The binder, an antibody Fv, covered a surface formed by a short loop, its flanking helices and the C-terminal end of a DUF732 domain-containing protein from Mycobacterium fragae. All structures and binding outcomes here came from computation, not experiment.

Target: MVAGIWLAPIAHADPQDQPFLSFLAEHNVGGDANTAIRAAHIACAQFTDGLPTSTVEAIVARQVPAVGGDRYWIMAGARQFYCPN

Starting design: VH: EVQLQESGPSLVKPSQTLSLTCSVTGDSITRTSWSWIRKFPGNKLEYMGYIGASGRTYYHPSLKSRISITRDTSKNQYYLQLNSVTTEDTATYYCARGDLAYWGQGTSVTVSS VL: DIVLTQSPATLSVTPGDSVSLSCRASQSVSKYLHWYQQKSHESPRLLIKYATELVSGIPSRFSGSGSGTDFTLSINSVETEDFGMYFCQQDYESPKTFGGGTKLEIK

Here is the predicted structure of the unmutated complex.
């Protein structure tokens, strides 16, 4: 009997993508994985360039409106998995 | 572990330029932003500004005409210059990572004749 | 600039007491409020980030609560090593600002 091992298609090459998406799932963030990853990288670029949180939040809301209220968890995941702390 | 260390003079005369160095180990200064903060006598903390991963800078508006933050990525160091100092610039100066989770030990600077 | 007002300015307690320190912002900072401890001759040490998140390595007797304009740092059963200065700090808007501090001292 073959175990029901799920071989997910490779959605992205970055090894942090899967832990990031798992983190989002733990916080009930659904939707398109590539949209969430892109939003996280947009946030990271701003954070690493020192922009204040309110500015980063506004940029994500404007550039990736599809994430809506989920941007809080996407920004938290970005800090944890993509940006240096 | 990220470590930061301030260095520079402890005494500066009024009207001169205060120049400080922050030496960073355990992380590259090009990966995130890096800040300068000072603590005045009486325990008041003031955020002075930062240099971002791209080299973009931000300065507190009250200091904007006198402050410069620069870096040397090959030495993994970043710098504070504060021009035209007065006795009101007497403080302990800290360098810190942009998330303010890692701080240097601080360096005391007195501005006096 | 967002002004952070900390109270009380000084809090005198006996080890074993539980205490709460207040930080109030002049306008909403959402959850982007952080707490620091600074002991004599040391640099600030981050305790709580984003109002409520305990930093790794900080004792669990420390906790934070609040959002918007009203924030609290709580220390359950103060220990002798906890005496020192406590600052809140916001990074919601530029410039980043700090509160005036609360001195926690032995009674």
């Amino acid at each position: 009997m073959v175990a029901g091992i799920w071989l997910a298609p490779i959605a992205h090459a970055d090894p942090q993508d899967q832990p990031f998406l798992s983190f989002l799932a733990e916080h009930n963030v659904g939707g398109d994985a590539n949209t969430a990853i892109r939003a996280a990288h947009i946030a990271c670029a701003q954070f690493t360039d020192g922009l204040p949180t309110s500015t980063v939040e506004a940029i994500v809301a404007r550039q990736v409106p599809a994430v809506g209220g989920d941007r809080y968890w996407i920004m938290a995941g970005a800090r944890q998995f993509y940006c240096p702390n | 572990e990220v470590q930061l260390q301030e260095s520079g003079p402890s005494l500066v005369k009024p009207s001169q330029t205060l120049s400080l160095t922050c030496s960073v180990t355990g992380d590259s200064i090009t990966r995130t932003s890096w800040s300068w903060i000072r603590k005045f006598p009486g325990n008041k903390l003031e955020y002075m500004g930062y240099i971002g991963a791209s080299g973009r800078t931000y300065y507190h508006p009250s200091l904007k005409s006198r402050i410069s933050i620069t870096r040397d990525t090959s030495k993994n160091q970043y710098y504070l210059q504060l021009n035209s100092v007065t006795t009101e610039d007497t403080a302990t100066y800290y360098c810190a990572r942009g998330d303010l989770a890692y701080w240097g030990q601080g360096t005391s600077v007195t501005v006096s004749s | 600039d967002i002004v952070l007002t900390q109270s009380p300015a000084t809090l005198s307690v006996t080890p074993g007491d539980s205490v709460s320190l207040s930080c109030r912002a002049s306008q909403s900072v959402s959850k982007y409020l952080h707490w620091y401890q600074q002991k004599s001759h040391e640099s600030p040490r981050l305790l709580i980030k984003y109002a409520t998140e305990l930093v790794s390595g900080i004792p669990s007797r420390f906790s934070g609560s609040g959002s918007g304009t009203d924030f609290t740092l709580s220390i359950n059963s103060v220990e002798t090593e906890d005496f020192g200065m406590y600052f809140c700090q916001q990074d919601y808007e530029s410039p980043k600002t700090f509160g005036g501090g609360t001195k926690l001292e032995i009674k």

H: and L: mark the binder's heavy and light chains, each numbered sequentially, and unprefixed residues are the target's. Initially, the heavy chain held Thr48 to Leu51 and the terminal Asn85, while the light chain met Thr53, Ser54 and Arg79.

## Variant 1

H:R56Y replaced a CDR-H2 arginine lying against Asp49 and Leu51, and L:Y92H a CDR-L3 tyrosine that touched Ser54 and hydrogen-bonded to it through the backbone. Carrying both, the binder was predicted to attach less firmly. No reliable pose emerged to explain why, and the start remained the working design.

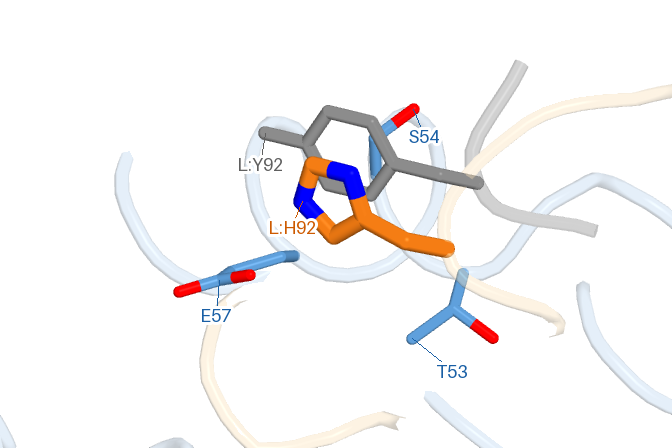
L:Y92H near Thr53, Ser54 and Glu57, with the old side chain gray, the new one orange and target residues blue. In every panel, a dashed line is a polar contact in that particular model; some don't hold up in repeat predictions, and the text doesn't count them.

## Variant 2

H:R56Q shortened the same arginine, while L:Y50E replaced a CDR-L2 tyrosine that leaned on Arg79 and hydrogen-bonded to it. With these changes, the binder appeared in the model to bind far less tightly. Glutamate might seem a natural partner for Arg79, but the pose was too uncertain to show any pairing.

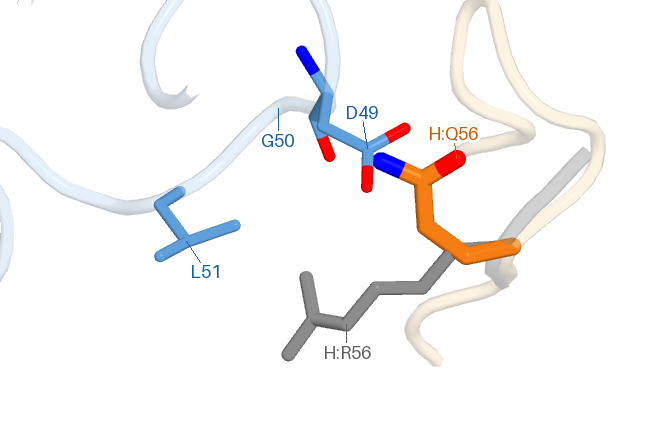
H:R56Q overlaid on the earlier pose, near Asp49, Gly50 and Leu51.

## Variant 3

H:G52Y put a ring where a CDR-H2 glycine grazed Thr48 and Asp49; H:R97T removed a CDR-H3 arginine that lay against Asn85 and bonded to its backbone. Where these were made, predicted affinity fell steeply. The placement was unreliable, but the ring may have crowded the loop, and threonine was probably too short to reach Asn85.

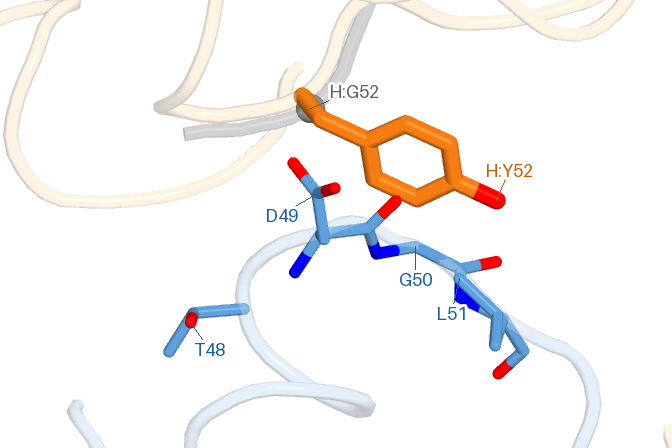
H:G52Y overlaid on the earlier pose, beside Thr48 to Leu51.

## Variant 4

H:S33Y enlarged a CDR-H1 serine that shared a backbone hydrogen bond with Thr48, and L:Y92H again replaced the tyrosine on Ser54. Introduced into the working design, they produced a predicted gain in binding, and both were kept. H:Tyr33 retained the bond and covered Thr48, Asp49 and Gly50. L:His92 bonded to the backbones of both Thr53 and Ser54, and L:Lys96 reached the Gly50 backbone. Broader coverage or the added bonds could explain the gain.

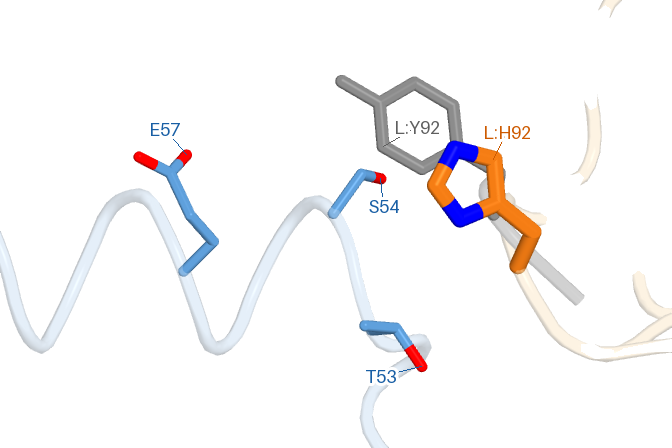
L:Y92H beside Thr53, Ser54 and Glu57.

## Variant 5

H:A53I and H:S54M enlarged adjacent CDR-H2 residues. The alanine had touched Thr48 and made backbone bonds to Thr48 and Asp49; the serine held Asp49 through both backbone and hydroxyl. Carrying the pair, the binder was expected to attach far less firmly, and it had no dependable pose. Bulky, nonpolar groups plausibly suited this close, polar fit poorly.

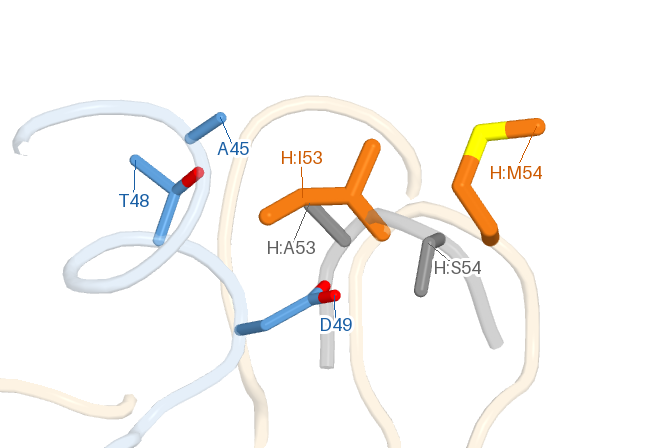
H:A53I and H:S54M overlaid on the earlier pose, near Ala45, Thr48 and Asp49.

## Variant 6

L:Y32F removed the hydroxyl from a CDR-L1 ring resting on Thr53, and L:S94D replaced a CDR-L3 serine that only brushed Pro52. With both, the modelled binder appeared to bind more tightly, and it became the working design. L:Phe32 still rested on Thr53, suggesting that the ring sufficed, while L:Asp94 now pressed against Pro52. That fuller contact may have helped, though the two changes could not be separated.

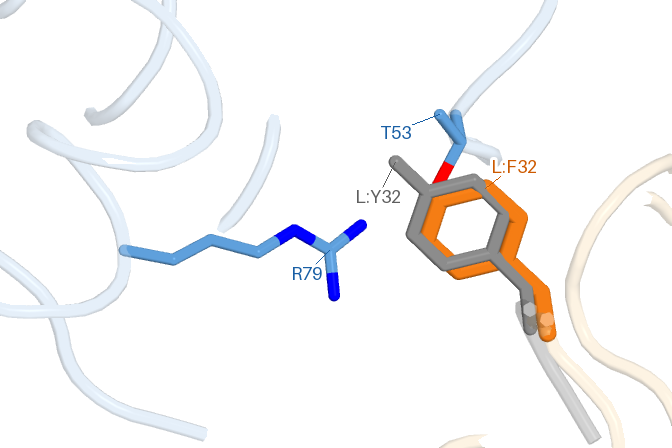
L:Y32F with Thr53 and Arg79.

## Variant 7

H:Y33E exchanged the ring covering Thr48 to Gly50 for an acid, and L:D94N neutralized the aspartate on Pro52. Where both were made, computed affinity dropped sharply. Without a trustworthy pose, repulsion between H:Glu33 and Asp49 was only a possible cause.

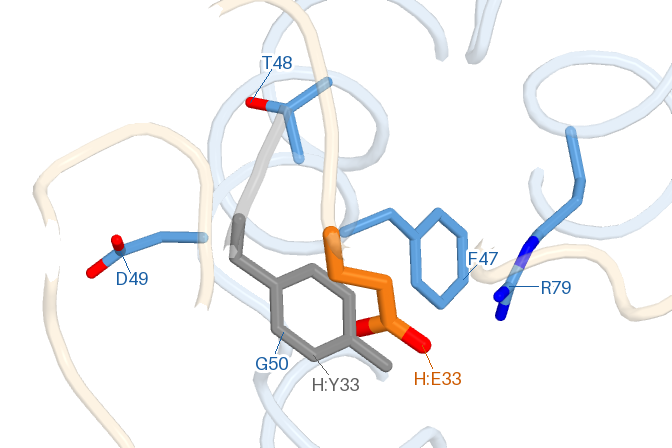
H:Y33E near Phe47 to Gly50 and Arg79.

## Variant 8

H:S54R replaced the serine holding Asp49, and L:H92L the histidine bonded to Ser54. Introduced together, they produced a predicted loss in binding. H:Arg54 reached the Ala45 backbone but formed no salt bridge with Asp49, and the serine's side-chain bond was gone. L:Leu92 engaged Thr53 instead of Ser54. The new contacts apparently did not repay the lost polar ones.

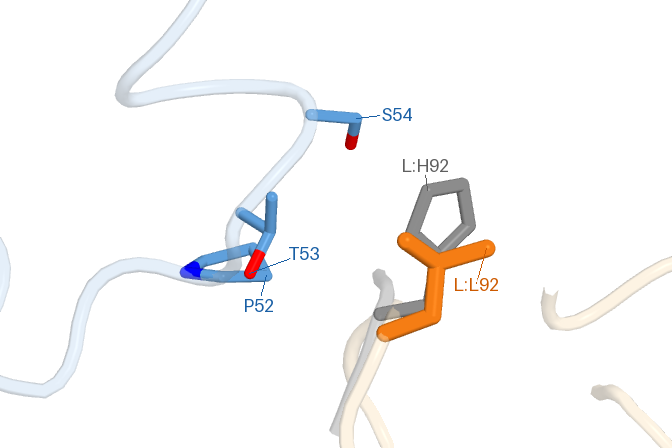
L:H92L beside Pro52, Thr53 and Ser54.

## Variant 9

H:S54G removed the side chain bonded to Asp49, while L:Y50I replaced the tyrosine bonded to Arg79. Carrying these, the binder was predicted to attach less firmly. H:Gly54 kept only the backbone bond, L:Ile50 settled on Ala76, and L:Asp91 formed a salt bridge with Arg79. Since Arg79 had found another partner, the missing serine hydroxyl seemed the likelier cost.

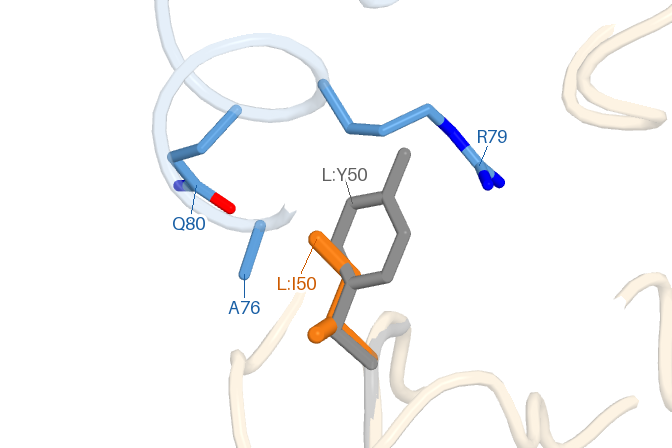
L:Y50I near Ala76, Arg79 and Gln80, with the old binder overlaid on the new pose.

## Variant 10

H:R31H altered a CDR-H1 arginine at the fringe of Thr48, and H:S54D put an acid in place of the serine holding Asp49. With the pair, predicted binding appeared far weaker. No convincing pose was found, although two adjacent carboxylates would be expected to repel.

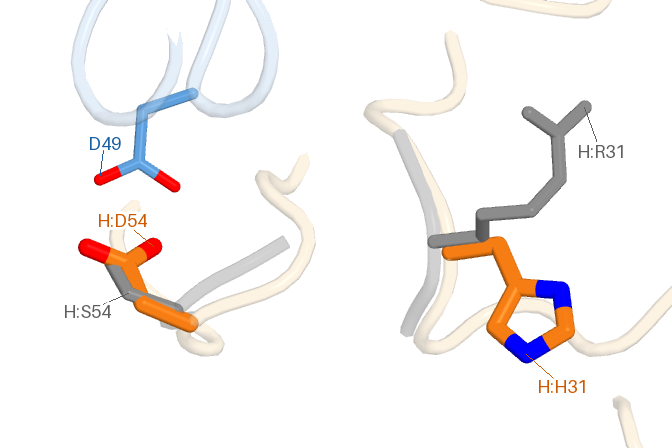
H:S54D and H:R31H overlaid on the earlier pose, with Asp49.

## Variant 11

H:Y33R replaced the ring over Thr48 to Gly50, and H:S54P the serine on Asp49. Where these were made, modelled affinity fell a long way. The binder shifted: H:Arg33 bonded to the Phe47 and Asn85 backbones, while H:Pro54 hardly met the target, and H:Ala53 lost its bond to Asp49. Proline, having neither an amide hydrogen nor a hydroxyl, probably undid the grip on that aspartate.

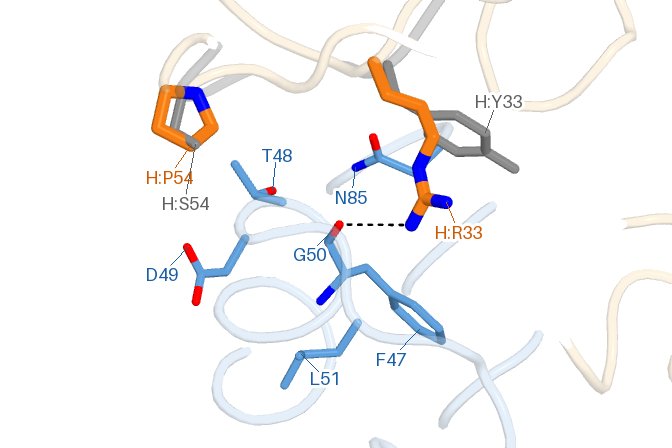
H:Y33R and H:S54P near Phe47 to Leu51 and Asn85, with the old binder overlaid on the new pose.

## Variant 12

H:D99S replaced a CDR-H3 aspartate touching Asn85, and L:D94T the aspartate on Pro52. Introduced into the working design, they produced a loss in computed binding. Both new residues kept those contacts, and although H:Arg56 left Leu51, the contacts gave no clear explanation.

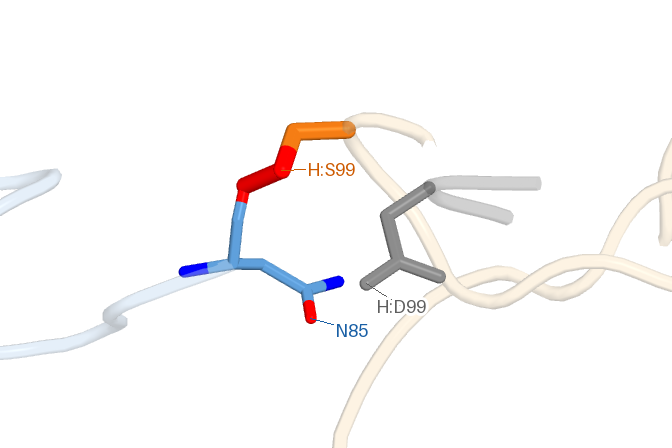
H:D99S beside Asn85.

## Variant 13

H:G52S added a small side chain beside Thr48 and Asp49, while L:H92Y swapped the histidine on Ser54 back to tyrosine. Carrying both, the binder was expected to attach much less firmly. H:Ser52 bonded to Asp49 and L:Tyr92 to Glu57, but H:Tyr33 lost Thr48 and Asp49, including its backbone bond. Even a serine may have wedged the heavy chain away from the loop.

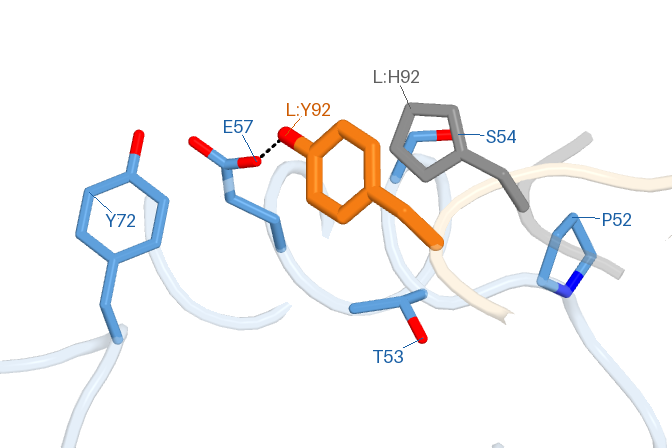
L:H92Y among Pro52, Thr53, Ser54, Glu57 and Tyr72.

## Variant 14

H:Y33S returned the ring over Thr48 to Gly50 to serine, and L:Y50N shortened the tyrosine bonded to Arg79. With these, the binder appeared in the model to bind more tightly, and both were carried forward. H:Ser33 kept the backbone bond to Thr48, and L:Asn50 only skimmed Tyr72 and Arg79. Meanwhile H:Thr32 closed onto Thr48, H:Arg56 onto Asp49 and L:Lys31 onto Tyr72. Shedding two rings perhaps let their neighbors settle closer.

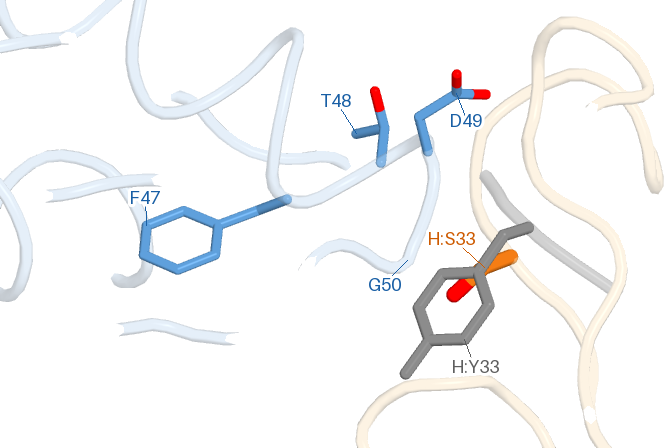
H:Y33S beside Phe47 to Gly50.

## Variant 15

H:Y50K replaced a CDR-H2 tyrosine that lay on Gly50 and bonded to its backbone; H:R56V shortened the arginine spanning Asp49 and Leu51. Where both were made, predicted affinity dropped heavily. H:Lys50 preserved the tyrosine's contacts, but L:Lys96 lost its bond to Gly50, and H:Val56 missed Leu51. Two lysines may have competed for one carbonyl.

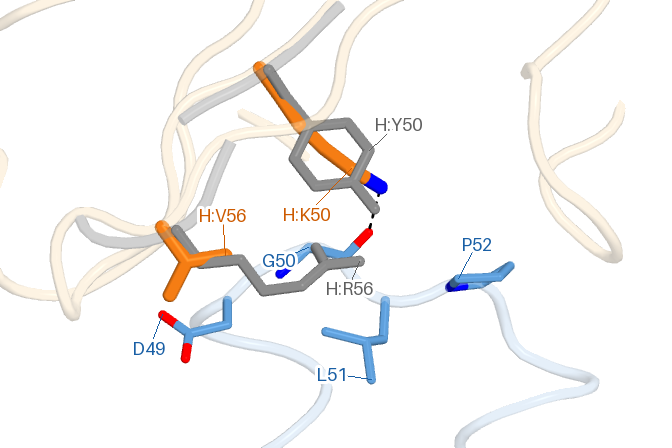
H:Y50K and H:R56V along Asp49 to Pro52.

## Variant 16

H:R56Y again replaced the arginine on Asp49 and Leu51, and L:N50Y restored tyrosine where asparagine skimmed Tyr72 and Arg79. Introduced together, they produced essentially no net change in predicted binding, and neither was kept. H:Tyr56 covered both of the arginine's partners, suggesting that reach mattered more than charge. L:Tyr50 regained its bond to Arg79 while L:Asp91 lost its salt bridge there, possibly an even trade.

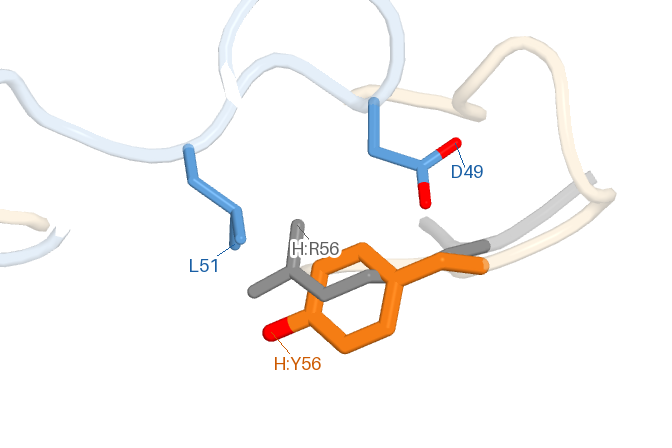
H:R56Y against Asp49 and Leu51.

## Variant 17

H:Y50H shrank the ring bonded to Gly50, and H:G52I added bulk at the glycine next to Thr48 and Asp49. Carrying them, the binder was predicted to attach far less firmly. H:His50 scarcely reached Gly50; H:Ile52 touched Asp49, but H:Thr32 and H:Ala53 both lost Thr48. Short reach and crowding probably compounded each other.

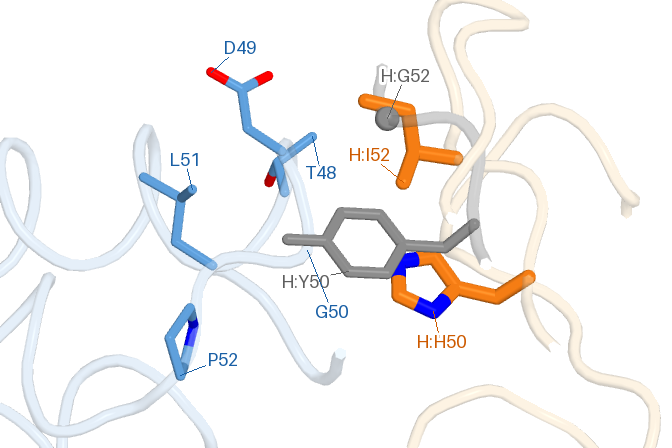
H:Y50H and H:G52I along Thr48 to Pro52.

## Variant 18

H:G52A added just a methyl at that glycine, and L:K31Q replaced the CDR-L1 lysine resting on Tyr72. With both, the modelled binder appeared to bind less tightly. L:Gln31 bonded to the Tyr72 backbone, H:Ala52 touched Asp49, and H:Arg56 formed a salt bridge with Asp49. However, H:Ala53 and H:Ser54 lost their backbone bonds to that aspartate, again suggesting too little room.

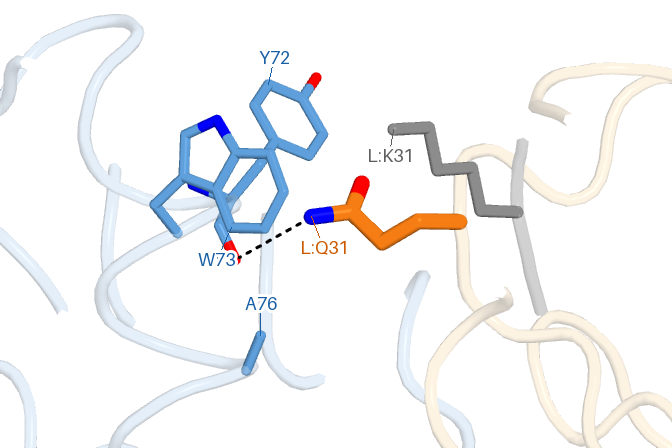
L:K31Q near Tyr72, Trp73 and Ala76.

## The resulting design

Variant 14 was the best overall, with a confidently modelled interface and far stronger predicted binding than the start. It carried L:Y32F, L:Y50N, L:Y92H and L:S94D, its heavy chain having returned to the original sequence.

Final design: VH: EVQLQESGPSLVKPSQTLSLTCSVTGDSITRTSWSWIRKFPGNKLEYMGYIGASGRTYYHPSLKSRISITRDTSKNQYYLQLNSVTTEDTATYYCARGDLAYWGQGTSVTVSS VL: DIVLTQSPATLSVTPGDSVSLSCRASQSVSKFLHWYQQKSHESPRLLIKNATELVSGIPSRFSGSGSGTDFTLSINSVETEDFGMYFCQQDHEDPKTFGGGTKLEIK

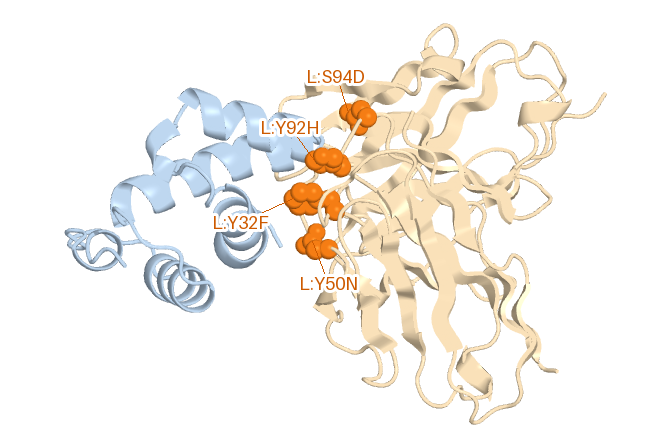
The whole final complex, with the target pale blue, the binder pale orange and side chains differing from the start as orange spheres.

## What the target wanted

Because changes came in pairs, individual preferences remained inferences. Above all, the predictions favored a close, hydrogen-bonded fit to Thr48, Asp49 and Gly50. This meant glycine at H:52, a small H:Ala53 and the hydroxyl of H:Ser54; every variant replacing any of them fared worse. H:33 bonded through its backbone and accepted serine or tyrosine. H:Tyr50 and L:Lys96 held Gly50, H:56 suited a side chain long enough to span Asp49 and Leu51, and H:Arg97 reached Asn85.

On the light chain, the predictions favored phenylalanine at L:32 against Thr53 and Tyr72, histidine at L:92 along Thr53 and Ser54, and aspartate at L:94 on Pro52. L:50 could be a small, neutral asparagine, with L:Asp91 pairing with Arg79.

They disfavored bulk at H:52 to H:54, proline at H:54, acids facing Asp49, and charged residues at H:33. Extra side-chain contacts did not make up for losing the backbone hydrogen bonds to Thr48 and Asp49.